Antibody changes against a cupredoxin domain

The target, a cupredoxin domain-containing protein from Acidobacteriaceae: MRFIQSAVIAAALVVLNPMSRFAQQAQVKSTVPVITIHARRYEFSPANIILKQGQQVKLVFVSDDVTHSLAVAGLGLEVRIKKNHSSEVLLTPSKAGNFEGECSIYCGAGHDRMKLGIHVEK

The starting antibody Fv: VH: EVQLVESGGGLVQPGGSLRLSCAASGFDFGEFSMNWVRQAPGKGLEWVSYIIGESGKTYYADSVKGRFTISRDNAKNSLYLQMNSLRAEDTAVYYCARPGEELPRIAALGHWGQGTLVTVSS VL: DIQLTQSPSSLSASVGDRVTITCQASQDIGNYLNWYQQKPGKAPKLLIYDATSLLTGVPSRFSGSGSGTDFTFTISSLQPEDIATYYCQQISSSGLITFGGGTKVEIK

This is the structural model for those sequences.
């Protein structure tokens, strides 16, 4: 009956050191920042967003009216923004700079004015 | 079912011109960027050009810039490649390609045609 | 203007072997790297996008890893139907697409 006490002491030392550090890291959830962008004739709202180089972000696109599409070639993005659906994109920008997104589906006379400015800061 | 069918390949002399077509069906053509990718006999894949949906913004590989013109007619569900000032090194199978469904990435080419052969030879 | 260098240019392996192909980008491309399989006489087939994401229907023996400049494609247990040429591919911040030179995989 005395073998249990020796095992408990050894288990307590192992559990305290590695478990407390791993448990803290495992319980600290890194939430991916979420940016919601609304598309409607003839604008994106917000029309400009700021991202950080190397930081993952979730972009959520929602149409307020008809189907739109967004293309951002410099970020390799092409997103269909369907009526009554949300479209989600995970993005980790690798290069700082200014990128322009544009509506890629004809949506009416103001279609050419639909721009999304994307600034990726260092 | 997504289908992409290339046509218009053939034999042409150096300095000549040729127009390739890609007939698309089974999807909303205007929602997607469209690509041309070529492969010389026994060689690797070479991206040629893509065109963004309704905006029609175009991108070209340096090897074809100034000689090739990509275009689309969304009413006819058709993609085109006008090839001018053809050279022997333009000899290749030319593929029409589209991004995969639900992939918000321009370059993730999930659908391909069968290809059409262009031979530039005297 | 980004170059992709694949290694090796060709390899031979036995059925059941683990196959590893590398792709090195001349600049940091984040995770914007795709992998294609092309069988002789056929159009390429997209297997992996964003460096690690398998397309639906692609067998789980295929995998991708890496980010930045160094990327790896792995076939965990080579099958006879995996005889093909494999290509990596990226899109730059200028919107330009390039493919790697390809890696031809054969059965011994």
């Amino acid at each position: 009956m005395r073998f249990i006490q020796s095992a408990v002491i050894a288990a307590a030392l192992v559990v305290l050191n590695p478990m407390s550090r791993f448990a803290q890291q495992a319980q600290v959830k890194s939430t991916v920042p979420v940016i919601t962008i609304h598309a409607r004739r003839y604008e994106f709202s917000p029309a400009n967003i700021i991202l950080k180089q190397g930081q993952q972000v979730k972009l959520v696109f929602v149409s307020d009216d008809v189907t739109h599409s967004l293309a951002v070639a410099g970020l390799g993005l092409e997103v269909r923004i369907k009526k009554n659906h949300s479209s989600e994109v995970l993005l980790t920008p690798s290069k700082a700079g200014n990128f322009e997104g544009e509506c890629s589906i004809y949506c009416g006379a103001g279609h050419d004015r639909m721009k999304l400015g994307i600034h990726v800061e260092k | 079912e997504v289908q992409l069918v290339e046509s218009g390949g053939g034999l042409v002399q150096p300095g000549g011109s040729l127009r390739l077509s890609c007939a698309a069906s089974g999807f909303d053509f205007g929602e997607f960027s469209m690509n041309w990718v070529r492969q010389a006999p026994g060689k690797g894949l070479e991206w040629v050009s893509y065109i963004i949906g309704e905006s029609g913004k175009t991108y070209y590989a340096d090897s074809v810039k100034g000689r090739f013109t990509i275009s689309r007619d969304n009413a006819k569900n058709s993609l085109y490649l006008q090839m001018n000032s053809l050279r022997a090194e333009d000899t290749a199978v030319y593929y029409c390609a589209r991004p995969g469904e639900e992939l918000p990435r321009i370059a993730a080419l999930g659908h391909w045609g069968q290809g059409t052969l262009v031979t530039v030879s005297s | 203007d980004i170059q992709l260098t694949q290694s090796p240019s060709s390899l031979s392996a036995s059925v059941g072997d683990r196959v590893t192909i590398t792709c090195q980008a001349s600049q940091d491309i984040g995770n914007y790297l795709n992998w294609y399989q092309q069988k002789p006489g056929k159009a390429p087939k997209l297997l992996i996008y964003d460096a690690t994401s398998l397309l639906t229907g692609v067998p789980s023996r295929f995998s991708g890893s890496g980010s930045g400049t160094d990327f790896t494609f792995t076939i965990s247990s080579l099958q006879p139907e995996d005889i093909a040429t494999y290509y990596c591919q990226q899109i730059s911040s200028s919107g330009l697409i390039t493919f790697g030179g390809g890696t031809k995989v054969e059965i011994k």

At the site, the antibody's third heavy-chain loop (CDR-H3) pairs backbone to backbone with the target strand at G76 and E78. CDR-H1 meets target R80, CDR-H2 meets the target loop S104–Y106, and the light chain lies against target G76 and L91.

All structures and binding effects here are computed, not measured. Numbering is sequential along each chain, and antibody residues are marked VH or VL. Each candidate is built on, and compared with, the parent: the best design so far.

Candidate 1. VL G95, in CDR-L3, grazes target A73 and G74. Is binding better after VL G95A, or not? Prediction: It is worse. The alanine makes no steady contact, and VH E31 loses its packing on target R80. The loop may need glycine's small size or backbone freedom.

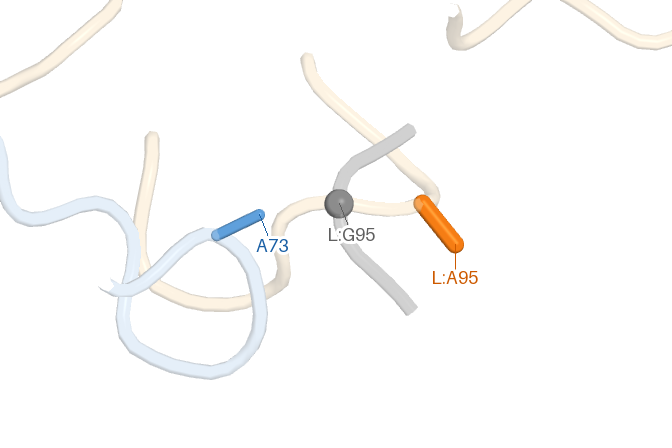
VL G95A near target A73, with the old side chain gray, the new one orange and target residues blue. Throughout, dashed lines are the polar contacts of just the one model drawn; the discussion ignores those that don't recur across predictions.

Candidate 2. VL Y32, in CDR-L1, rests on target L91. Is it correct that VL Y32F outperforms the parent? Prediction: Incorrect; they are on par, and the parent stays. Phenylalanine packs on target L75 as well as L91, so the hydroxyl seems dispensable beside these leucines.

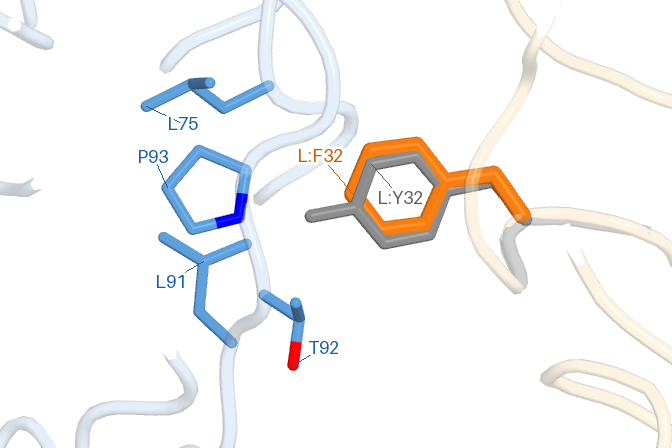
VL Y32F with target L75, L91, T92 and P93.

Candidate 3. VH E54, in CDR-H2, shares a backbone hydrogen bond with target S104 and packs along S104–Y106. True or false: VH E54N binds less tightly than the parent. Prediction: True. Asparagine keeps the bond and the contacts with target I105 and Y106 but stops packing on S104. The missing negative charge may matter, although no salt bridge is involved.

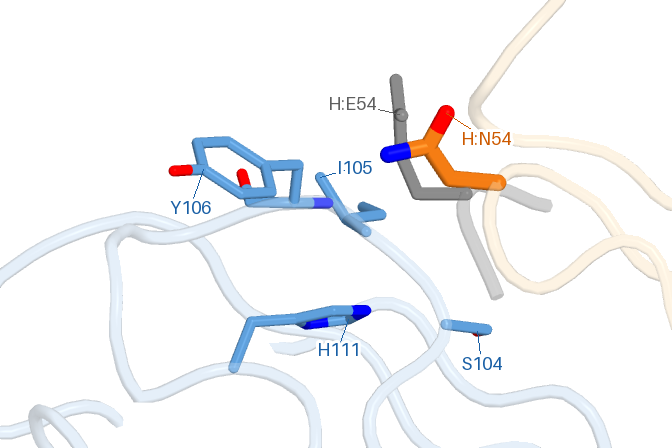
VH E54N with target S104, I105, Y106 and H111.

Candidate 4. VH F32, in CDR-H1, lies against target R80. What consequence does VH F32W have for binding? Prediction: Binding becomes much weaker. The complex cannot be modelled reliably, so the new contacts are unknown. Tryptophan's larger ring system may simply not fit.

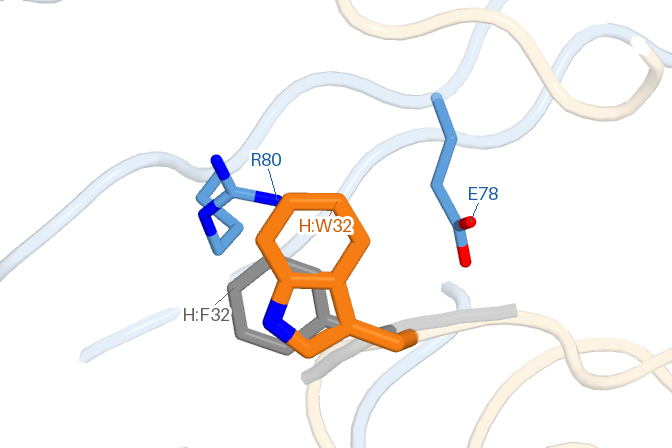
VH F32W with target E78 and R80.

Candidate 5. VH P104 and I106 hold the target strand, packing on target V89 and on A73, G76 and L77 respectively; VL D28 and G30 brush target S94. Is binding better after VH P104S and I106M with VL D28T and G30Y, or not? Prediction: It is far worse. The backbone pairing survives, methionine adds target A71 and E78, and tyrosine packs on target S94, while threonine has no steady contact. Losing proline's rigidity could be costly, but no change is isolated.

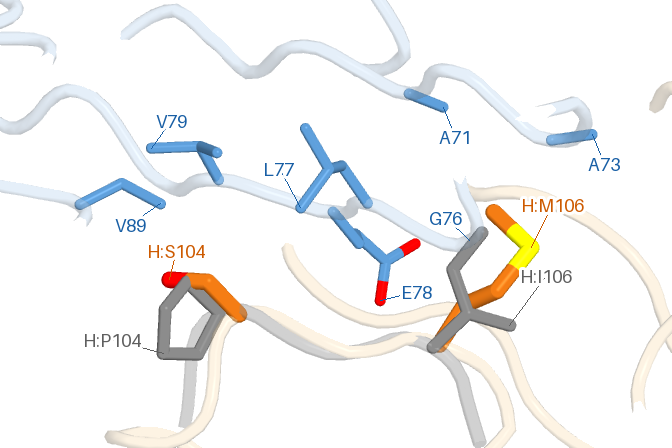
VH I106M and P104S with target A71, A73, G76–V79 and V89.

Candidate 6. VH I106 covers target A73, G76 and L77 and bonds to the G76 backbone. Is it correct that VH I106L outperforms the parent? Prediction: Correct, and it becomes the new parent. Leucine keeps those contacts and also packs on target E78. Branching one carbon farther from the backbone probably lets it settle better against the strand.

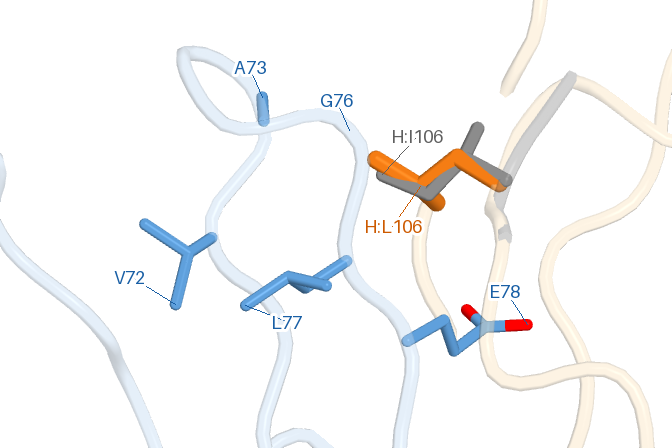
VH I106L with target V72, A73 and G76–E78.

Candidate 7. In this parent, VH F32 still leans on target R80. True or false: VH F32W binds less tightly than the parent. Prediction: True, by a wide margin. Tryptophan does pack on target R80 this time, so contacts do not explain the drop. Two poor outcomes suggest that the position has little room for extra bulk.

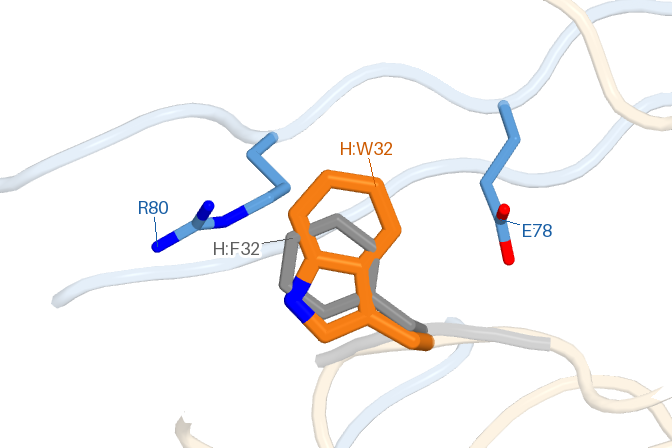
VH F32W with target E78 and R80.

Candidate 8. VH G30 grazes target S104 and I105, VH E54 holds the same loop, and VH G110 has no steady contact. What consequence do VH G30N, E54D and G110A have for binding? Prediction: Binding becomes stronger, and all three are carried forward. Aspartate keeps its predecessor's contacts and adds a hydrogen bond to the target Y106 backbone; the other positions' contacts are unchanged. VH I52 now packs on target S104, and the VH G100 and E101 backbones bond to target R80. A shorter acid may suit the loop, but the credit cannot be divided.

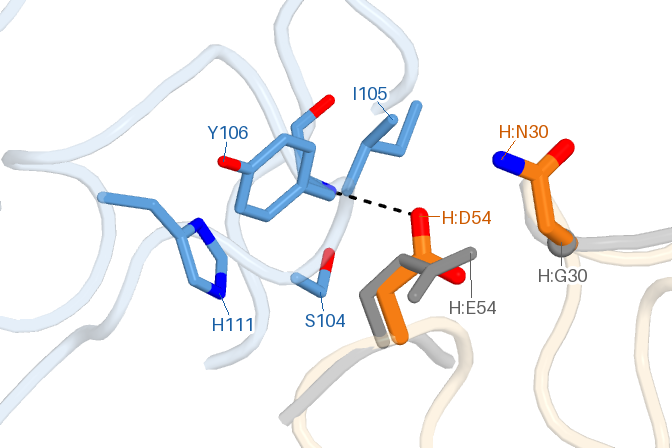
VH E54D and G30N with target S104, I105, Y106 and H111.

Candidate 9. VH S55 skims target C103, S104 and H111, VH K57 skims target E102, VH R105 bonds to the target L90 backbone, and VL G95 grazes target A73 and G74. Is binding better after VH S55R, K57R and R105K with VL G95S, or not? Prediction: It is much worse. VH R55 and R57 form salt bridges with target D112 and E102, but R57 also nears the like-charged target K115. The new lysine packs on target L77 without the L90 bond, and the serine has no steady contact. VH I52, VL Q27 and VL I91 lose contacts too. Together these costs may outweigh the bridges.

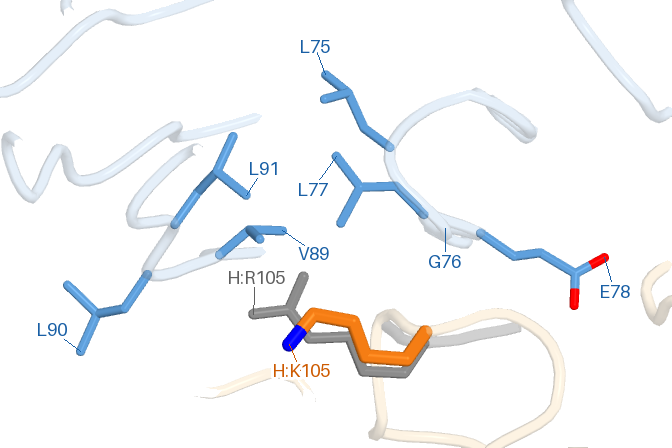
VH R105K with target L75–E78 and V89–L91.

Candidate 10. VL I91, in CDR-L3, packs on target G76, VL I29 brushes target S94, and VH S55 skims target C103, S104 and H111. Is it correct that VH S55N with VL I29V and I91W outperforms the parent? Prediction: Incorrect; it falls far short. Tryptophan spreads over target A73–G76, while the other two changes make only light contact. VL Y32 gains a bond to the target L75 backbone, but VH I52 leaves target S104 and VL Q27 leaves target K95. The large ring may shift the antibody, though it is not tested alone.

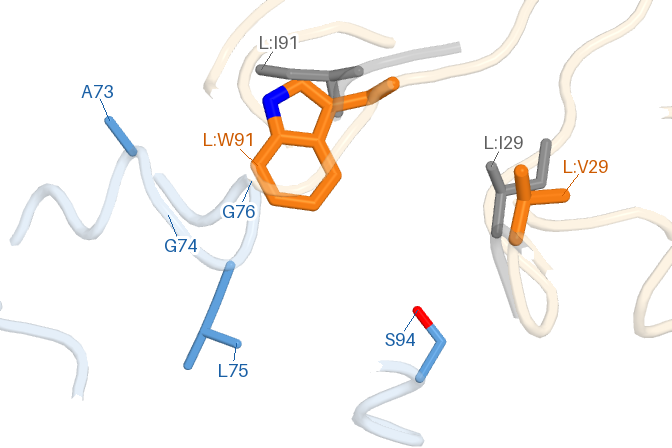
VL I91W and I29V with target A73–G76 and S94.

Candidate 11. VH D54 grips target S104–Y106, VH P99 grazes target E78, and the VH L103 backbone bonds to target R80. True or false: the VH D54R, P99S and L103E variant binds less tightly than the parent. Prediction: True, much less tightly. No dependable arrangement of the complex emerges. Reversing the charge at VH 54 or disturbing CDR-H3 could each be responsible.

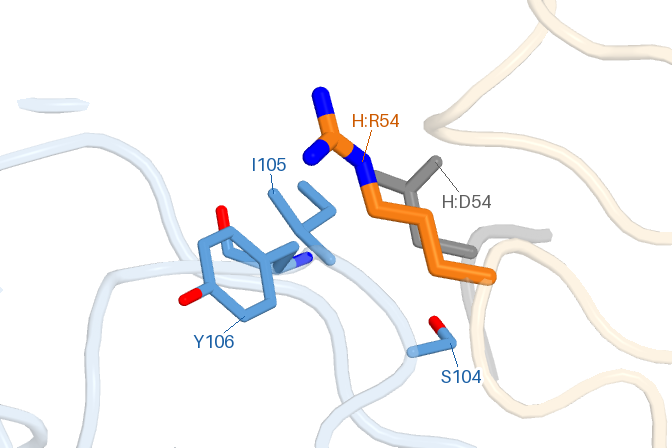
VH D54R with target S104, I105 and Y106.

Candidate 12. VL I29, in CDR-L1, only brushes target S94. What consequence does VL I29M have for binding? Prediction: Essentially none, and the parent stays. Methionine makes the same faint contact, as might be expected when one hydrophobic residue replaces another at the rim.

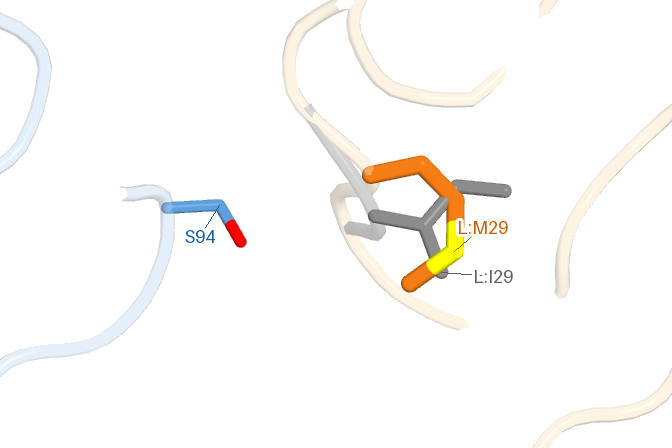
VL I29M with target S94.

Candidate 13. VH D28 forms a salt bridge with target K82, VL I29 brushes target S94, and VH A107 and VL S53 have no steady contacts. Is binding better after VH D28T and A107G with VL I29M and S53K, or not? Prediction: Better, yes, and all four are carried forward. Threonine gives up the bridge, but VH E101 now pairs with target K82. The glycine has no steady contact, methionine brushes target S94, and lysine skims target L90. VH R105 gains a bond to the target L75 backbone and the VL D28 backbone one to target S94, while VL Q27 loses target K95. The benefit looks indirect, perhaps from loops resettling.

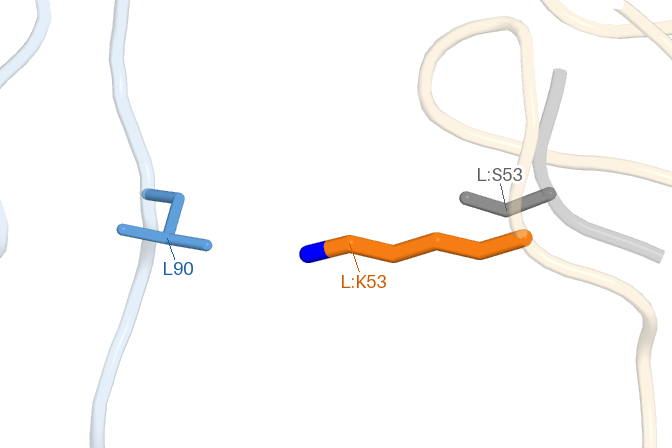
VL S53K with target L90.

Candidate 14. VH S55 now hydrogen-bonds to target E102, VH Y50 grazes target A73, and VL K53 skims target L90. Is it correct that VH Y50I and S55F with VL K53R outperforms the parent? Prediction: Incorrect; it underperforms greatly. Phenylalanine trades the bond for packing on target Y106 and H111, isoleucine has no steady contact, and arginine still skims target L90. VH K57 bridges to target E102, but VH I52 loses target A71 and S104, and VH R105 loses its target L75 bond. The changes may together unseat CDR-H2.

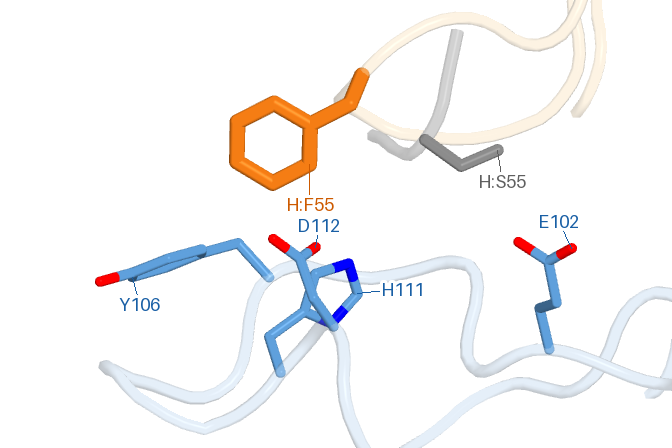
VH S55F with target E102, Y106, H111 and D112.

Candidate 15. VH P104 pairs with the target E78 backbone and rests on target V89. True or false: VH P104R binds less tightly than the parent. Prediction: True, far less tightly. Arginine keeps both contacts and adds target V79 and E88, and VH E31 bridges to target R80. However, the VH G100, E101 and L103 backbones all lose their bonds to that residue. Proline probably holds CDR-H3 in the shape those bonds need.

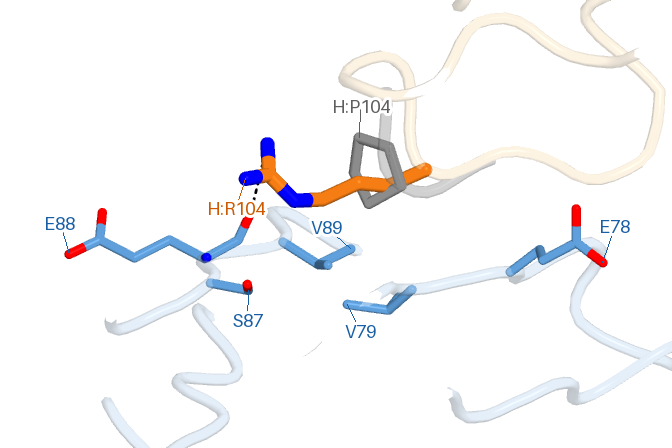
VH P104R with target E78, V79 and S87–V89.

Candidate 16. VL S93, in CDR-L3, packs on target K95. What consequence does VL S93T have for binding? Prediction: Little or none, so it is not kept. Threonine also touches target F99, and VL Q27 regains its bond to target K95. These peripheral contacts apparently add little.

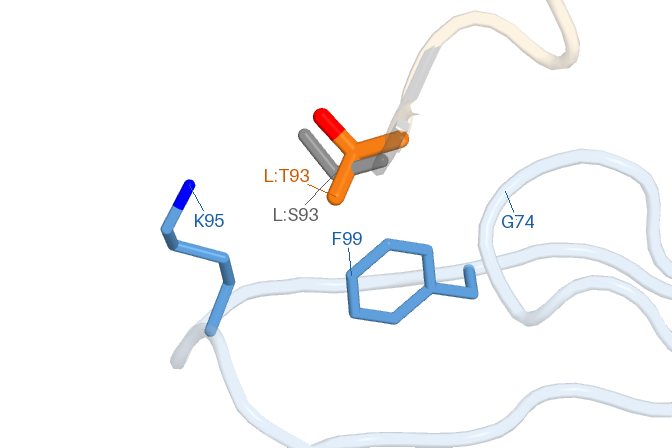
VL S93T with target G74, K95 and F99.

Candidate 17. VH L106 covers target A73 and G76–E78 and bonds to the G76 backbone. Is binding better after VH L106G, or not? Prediction: It is far worse. Only the backbone bond remains at this position. VH E101 also loses target K82, and VL N31 loses target L90 and L91. The strand pairing seems to need hydrophobic packing beside it.

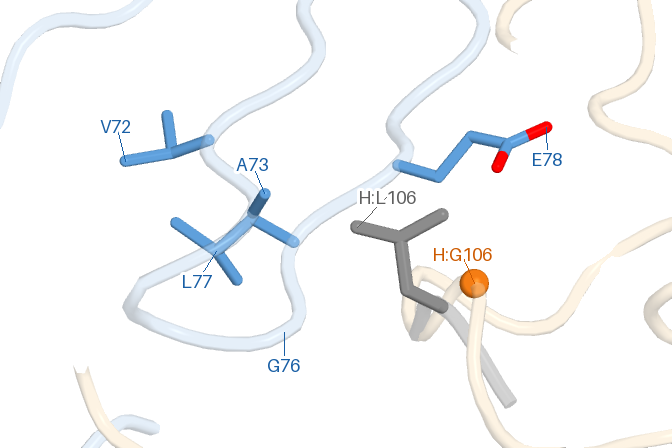
VH L106G with target V72, A73 and G76–E78.

The best design is candidate 13, which has a confidently modelled interface and is predicted to bind far better than the start. It carries VH D28T, G30N, E54D, I106L, A107G and G110A, with VL I29M and S53K.

Its sequence: VH: EVQLVESGGGLVQPGGSLRLSCAASGFTFNEFSMNWVRQAPGKGLEWVSYIIGDSGKTYYADSVKGRFTISRDNAKNSLYLQMNSLRAEDTAVYYCARPGEELPRLGALAHWGQGTLVTVSS VL: DIQLTQSPSSLSASVGDRVTITCQASQDMGNYLNWYQQKPGKAPKLLIYDATKLLTGVPSRFSGSGSGTDFTFTISSLQPEDIATYYCQQISSSGLITFGGGTKVEIK

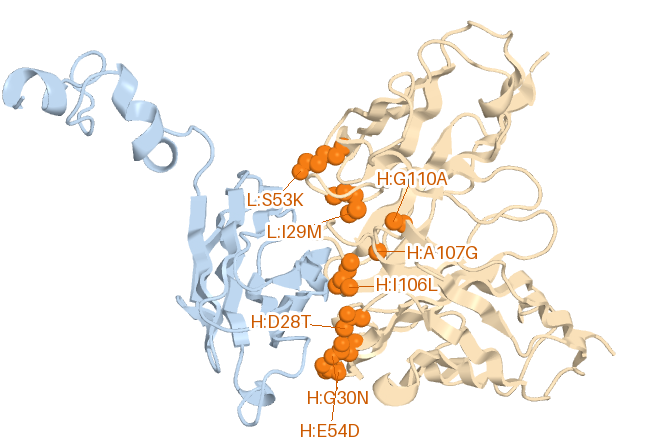
The whole final complex, with the target pale blue, the antibody pale orange and side chains that differ from the start as orange spheres.

The predictions favor a binder that pairs with the target backbone at G76 and E78, using proline at VH 104 and leucine at VH 106. Target R80 is best met by phenylalanine at VH 32 and by CDR-H3 backbone bonds. An acid at VH 54 appears to suit target S104–Y106, with aspartate in the best design. That design also keeps serine at VH 55, glutamate at VH 101 and arginine at VH 105 as polar partners for target E102, K82 and the L75 and L90 backbones, though none is tested alone.

Conservative changes at VL 29, 32 and 93 are predicted to matter little. The predictions argue against tryptophan at VH 32, asparagine at VH 54, arginine at VH 104, glycine at VH 106 and alanine at VL 95. Bulky residues at VH 55 and VL 91 are suspect, though only from combined changes. Above all, they disfavor gaining new contacts at the expense of those that seat CDR-H2 and CDR-H3.